The starting design is a 65-residue minibinder that lays its helix and the following loop against a largely helical surface of a bacterial TorD family molecular chaperone. All structures and outcomes here are computed predictions, untested by experiment.

Target sequence: MTLSLQSGTKKGIALAQLGQMLDYPGILANSSADFAECIHRLVVSVSAAYPPTSCGAAKHLAKFDAACKKLPIGEMEELYTRTFDLAALCSLYVTGYIFGDENFDRGTVMAKLSDRFRELGYDTAGELPDHLSVLLRFASWLDEEALNELVVLCLLEPVGEMTKQLNKDDNPYFYLLSAIQAVLKVDHPGV

Starting binder sequence: MKRKVKVKLKRKKEEDGYKYFLLVNDDGEERYEEVSKNEFYIYVFNALFPSKNDVPEYEFELEDI

Predicted structure:
Amino acid sequence: MTLSLQSGTKKGIALAQLGQMLDYPGILANSSADFAECIHRLVVSVSAAYPPTSCGAAKHLAKFDAACKKLPIGEMEELYTRTFDLAALCSLYVTGYIFGDENFDRGTVMAKLSDRFRELGYDTAGELPDHLSVLLRFASWLDEEALNELVVLCLLEPVGEMTKQLNKDDNPYFYLLSAIQAVLKVDHPGV
Amino acid sequence: MKRKVKVKLKRKKEEDGYKYFLLVNDDGEERYEEVSKNEFYIYVFNALFPSKNDVPEYEFELEDI
Repeated sequence: MTLSLQSGTKKGIALAQLGQMLDYPGILANSSADFAECIHRLVVSVSAAYPPTSCGAAKHLAKFDAACKKLPIGEMEELYTRTFDLAALCSLYVTGYIFGDENFDRGTVMAKLSDRFRELGYDTAGELPDHLSVLLRFASWLDEEALNELVVLCLLEPVGEMTKQLNKDDNPYFYLLSAIQAVLKVDHPGV
Repeated sequence: MKRKVKVKLKRKKEEDGYKYFLLVNDDGEERYEEVSKNEFYIYVFNALFPSKNDVPEYEFELEDI
């Protein structure tokens, strides 16, 4: 893999914005209106990079938007916490799916990721380096070949497991994860 | 030229998962060495996120793409 200055490809930008949408709602927005605007900007960016005629991501995001509009921002914050924090319904930490939770090799990889992001000056916003949001935001730092390798080797299977763990009709975050999965799959249909 | 070992990382899809390989090139002779999933992914992360002080001798080859 070769890291280079990224010009911000449409696909890299869209993946980074999908990653940002996995941040805690109180960080993303001060009100339900601001949160809805974040989703709107995401739909525009994703649709530009992944046309709805070839990717289902925009349809999933429309369901995410519709479900989130029913909830005050404080309820979105509580939902996020129940979904992803503490006794989470779904882990967003990619290396846990690859190595397992209590694994010495996972710890070694986590330390290396931390060191590398620090060397690059990449801001993980205080989050662990294998968080899906962190890795998706890093997509805009990668050239196309490195991005494809990250997606195929490291993201597709864990995101698939995340969607399975969260496959419930009434949790809006299922729709966000489904949009992410759709984007990751569109360039890798046989994986 | 001085001896170098190039390591290609290969993952082969099987019916119920994957087999994992390091494809080692030693003086022009390529051979597969089957490795564990954990060992494979240590090399993957080293190659995707190399330290500034490390000059990795890795190349990726993904058969299931």

The binder's Phe45 and Phe49 settle among hydrophobic target residues, including Ile98, Phe99, Leu113 and Phe138. Its Phe40, Tyr41, Val44, Phe60 and Leu62 gather around the target's Leu153, while its loop runs past the target's Arg116 and Glu119.

S51T, placed in the starting design, shifts predicted binding favorably. In the binder's loop, Ser51 hydrogen-bonds to the target's Glu119. Threonine instead bonds to Lys112 and rests against Asp115, Arg116 and Glu119, suggesting that its extra methyl group helps seat the loop. This variant becomes the baseline.

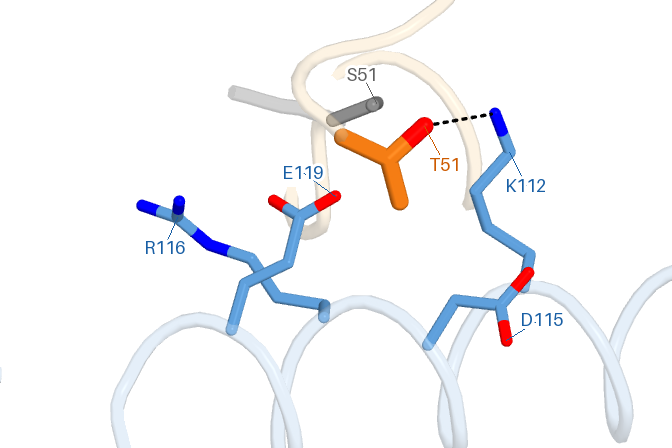
S51T beside the target's Lys112, Asp115, Arg116 and Glu119, with the old side chain gray, the new one orange and target residues blue. In every panel, a dashed line is a polar contact in that particular model; the text goes by what most predictions agree on, which may be fewer bonds.

The predicted outcome of combining N25E, Y32L, E33I and T51S is a loss of engagement. The first three are strand positions with no lasting target contact before or after. The restored Ser51 only grazes the target's Glu119, a plausible cause, although this variant cannot separate the edits. The baseline stands.

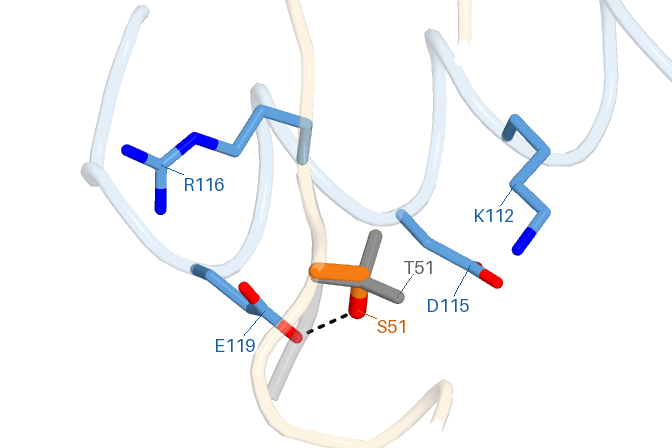
T51S beside the target's Lys112, Asp115, Arg116 and Glu119.

With I42A in place, predicted binding is weaker than for the baseline. Ile42, on the binder's helix, leans on the target's Asp105, whereas alanine merely brushes Phe99. A lone methyl group seems too small to bridge the gap, and isoleucine stays.

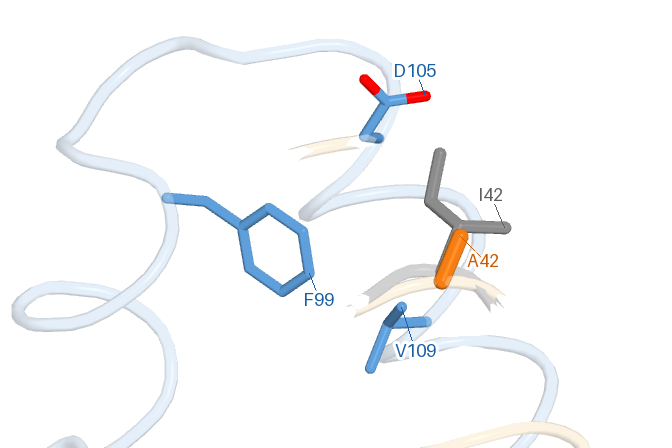
I42A with the target's Phe99, Asp105 and Val109.

N53K leaves predicted binding about where it was. The loop's Asn53 has no steady partner, and lysine forms a salt bridge with the target's Asp115. Such a pair may gain little when water already solvates both charges well. The edit is not kept.

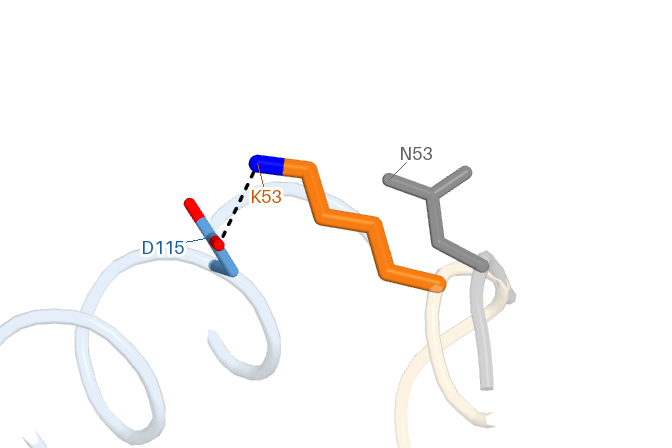
N53K with the target's Asp115.

For L48F, the computed outcome is a large loss. Leu48, at the end of the binder's helix, fits against the target's Glu149 and Leu150. The variant cannot be placed reliably on the target, so its contacts are unknown, but a rigid ring may be too bulky here. Leucine remains.

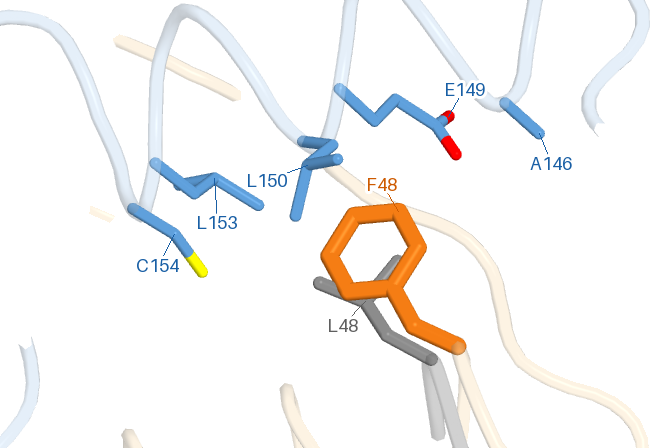
L48F with the target's Ala146, Glu149, Leu150, Leu153 and Cys154.

With K37S, N38Y, Y41V and P50S together, predicted binding is far weaker, and the binding geometry is again uncertain. In the baseline's helix, Lys37 skims the target's Tyr97 and Ile98, Asn38 hydrogen-bonds to Asp105, and Tyr41 covers Ile98 and Phe99 while bonding to the backbone of Leu153. The loop's Pro50 holds the target's Arg116 through packing and a backbone hydrogen bond. Valine could match neither tyrosine's reach nor its hydroxyl, but no single edit can be blamed, and all are dropped.

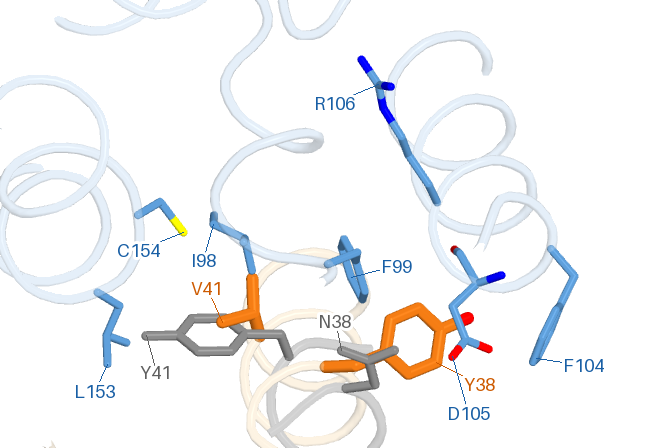
N38Y and Y41V, laid onto the earlier design's pose, with the target's Ile98, Phe99, Phe104, Asp105, Arg106, Leu153 and Cys154.

L62F moves predicted binding in a favorable direction. From the binder's last strand, Leu62 touches the target's Leu153, and phenylalanine extends to Val152 as well. The broader ring probably buries more of this hydrophobic patch. Although some contacts elsewhere lapse, including Thr51's hydrogen bond to the target's Lys112, this variant becomes the baseline.

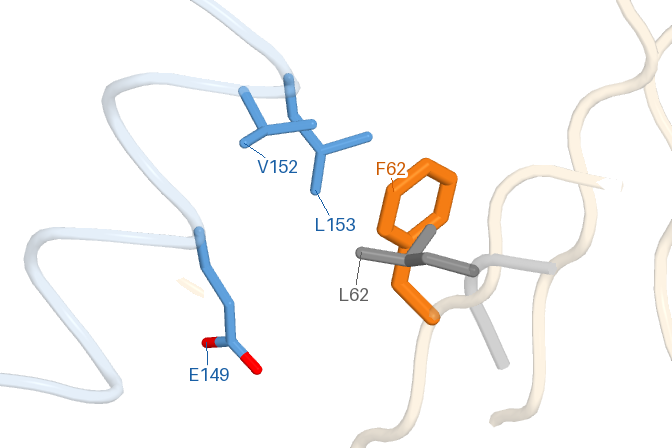
L62F with the target's Glu149, Val152 and Leu153.

The outcome of R11Y is a large predicted loss. Arg11, on the binder's first strand, hydrogen-bonds to the backbone of the target's Val152. Tyrosine gives up that bond and lies against Leu153. The added packing apparently cannot replace a long, flexible hydrogen-bond donor, so arginine stays.

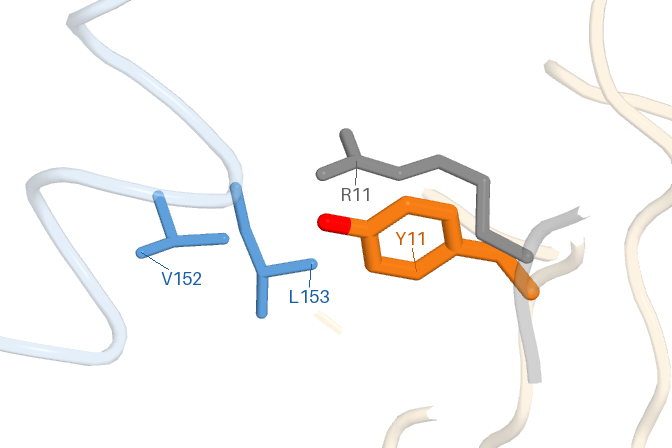
R11Y with the target's Val152 and Leu153.

With T51S alone, predicted binding is weaker than for the baseline. Thr51 nestles against the target's Asp115, Arg116 and Glu119, while serine makes only glancing contact with Lys112 and Glu119. The binder's Tyr18 also loses hold of the target's Glu157. Since threonine is preferred even without its bond to Lys112, packing is its likelier contribution, and it is retained.

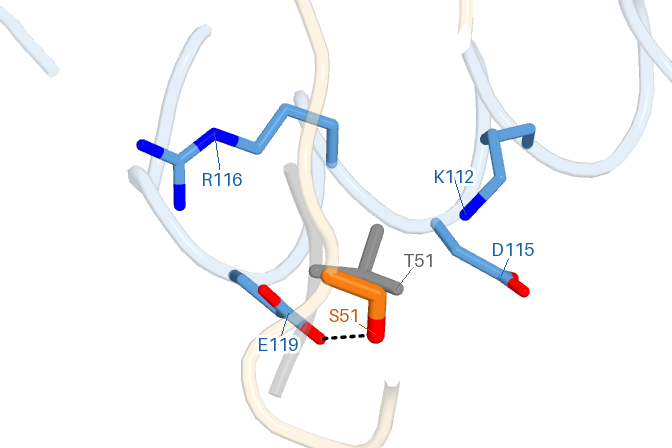
T51S with the target's Lys112, Asp115, Arg116 and Glu119.

F40E shifts predicted binding sharply for the worse. Phe40, on the binder's helix, covers the target's Leu153, but glutamate finds no stable contact. The binder's Tyr18 and Asn38 also lose their hydrogen bonds to the target, although its Lys37 gains a salt bridge with Glu157. A carboxylate is presumably a poor neighbor for leucine, and the edit is discarded.

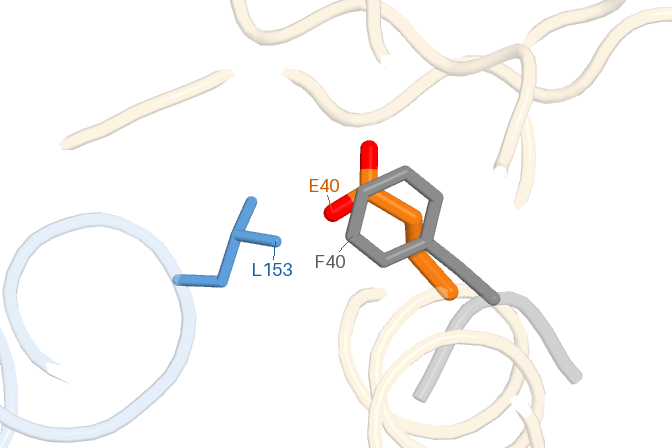
F40E with the target's Leu153.

The computed result of F49L is a large loss of engagement. At the start of the binder's loop, Phe49 spans the target's Leu113, Arg116, Phe117, Phe138 and Leu150. Leucine reaches only Leu113 and Phe138. Though still hydrophobic, it appears to underfill the pocket, so phenylalanine stays.

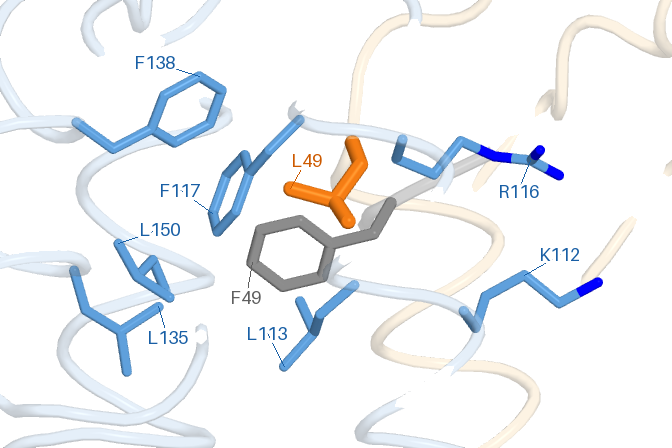
F49L with the target's Lys112, Leu113, Arg116, Phe117, Leu135, Phe138 and Leu150.

With F45N in place, predicted binding is far weaker. Phe45 projects from the binder's helix among the target's Thr95, Ile98, Phe99, Val109, Leu113 and Cys154. Of these, asparagine retains only Val109. A small polar amide probably leaves this mostly nonpolar hollow unfilled, and the baseline is unchanged.

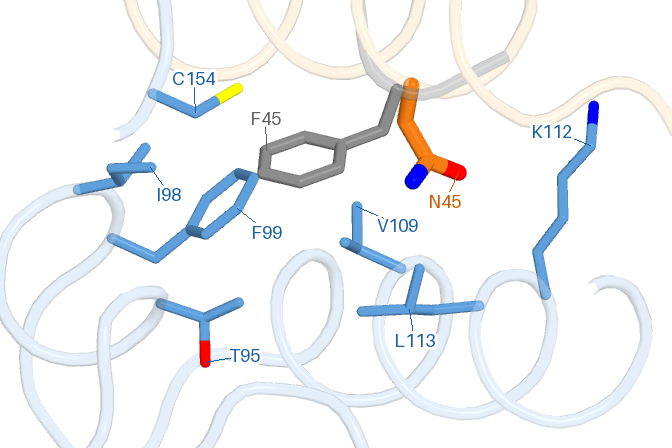
F45N with the target's Thr95, Ile98, Phe99, Val109, Lys112, Leu113 and Cys154.

F45Y leaves predicted binding roughly unchanged. Tyrosine keeps the contacts with the target's Thr95, Val109, Leu113 and Cys154 but loses Ile98 and Phe99. Elsewhere, the binder's Tyr18 and Tyr41 lose hydrogen bonds as its Lys37 pairs with the target's Glu157. The hollow seems to need a large ring and to tolerate a hydroxyl without rewarding it. Phe45 is kept.

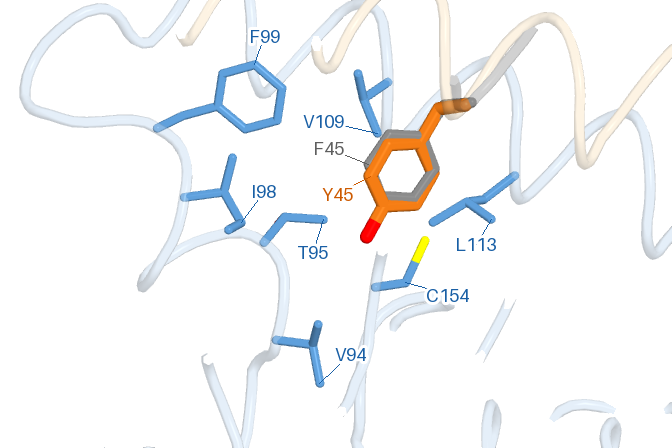
F45Y with the target's Val94, Thr95, Ile98, Phe99, Val109, Leu113 and Cys154.

For F21Y, the predicted outcome is essentially no change. Neither ring at this position on the binder's second strand makes sustained contact with the target, which fits the neutral result. The edit is not carried forward.

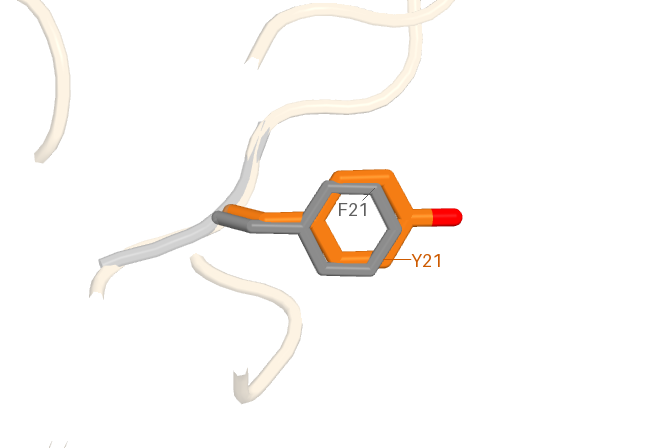
F21Y, with no target residue close enough to be drawn.

With I42V, K52E, N53K and P56A together, predicted binding is stronger than for the baseline. On the binder's helix, Val42 preserves isoleucine's contact with the target's Asp105 and adds Phe99. In the loop, Glu52 keeps lysine's packing and backbone hydrogen bond with the target's Glu119, despite bringing like charges close. Asn53 only grazed Glu119, whereas Lys53 pairs with Asp115, though near the positive Arg118. Position 56 has no steady contact either way. N53K alone was neutral in an earlier baseline, and the contacts do not reveal which edits supply the gain. All are kept.

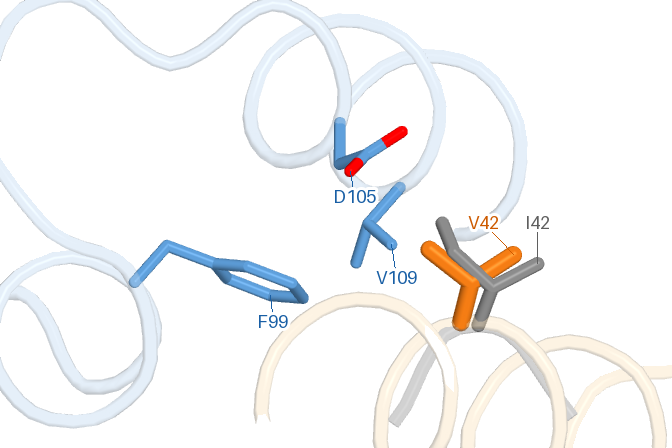
I42V with the target's Phe99, Asp105 and Val109.

This last variant is the best overall, carrying I42V, S51T, K52E, N53K, P56A and L62F. Its interface is modelled with confidence, and its predicted binding is far better than that of the starting design.

Final binder sequence: MKRKVKVKLKRKKEEDGYKYFLLVNDDGEERYEEVSKNEFYVYVFNALFPTEKDVAEYEFEFEDI

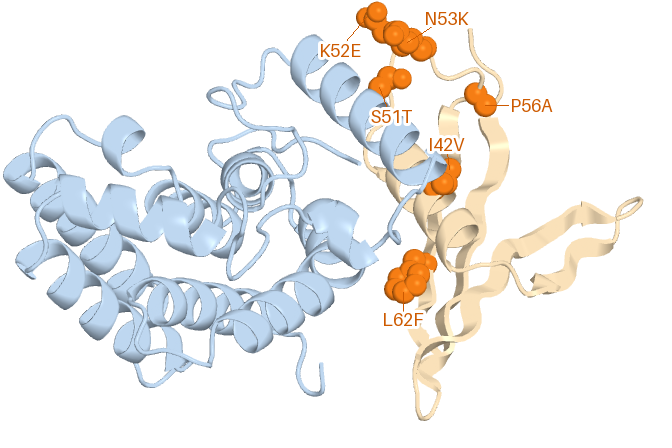
The final complex, with the target pale blue, the binder pale orange and side chains that differ from the start as orange spheres.

The predictions favor a binder built around large aromatic side chains: phenylalanine or tyrosine at position 45 for the hollow by the target's Val109 and Leu113, phenylalanine at 49 for the pocket by Phe117 and Phe138, and phenylalanines at 40 and 62 over Leu153. They favor branched residues elsewhere, with leucine at 48, isoleucine or possibly valine at 42, and threonine at 51 against the target's Asp115 and Arg116. Arginine is preferred to tyrosine at 11, although its bond to the target's Val152 is not evident in the final model. They disfavor shrinking the rings at 45 and 49, trimming 42 to alanine, placing a negative charge at 40 or forcing a ring into 48, and they give little reward for a peripheral salt bridge on its own.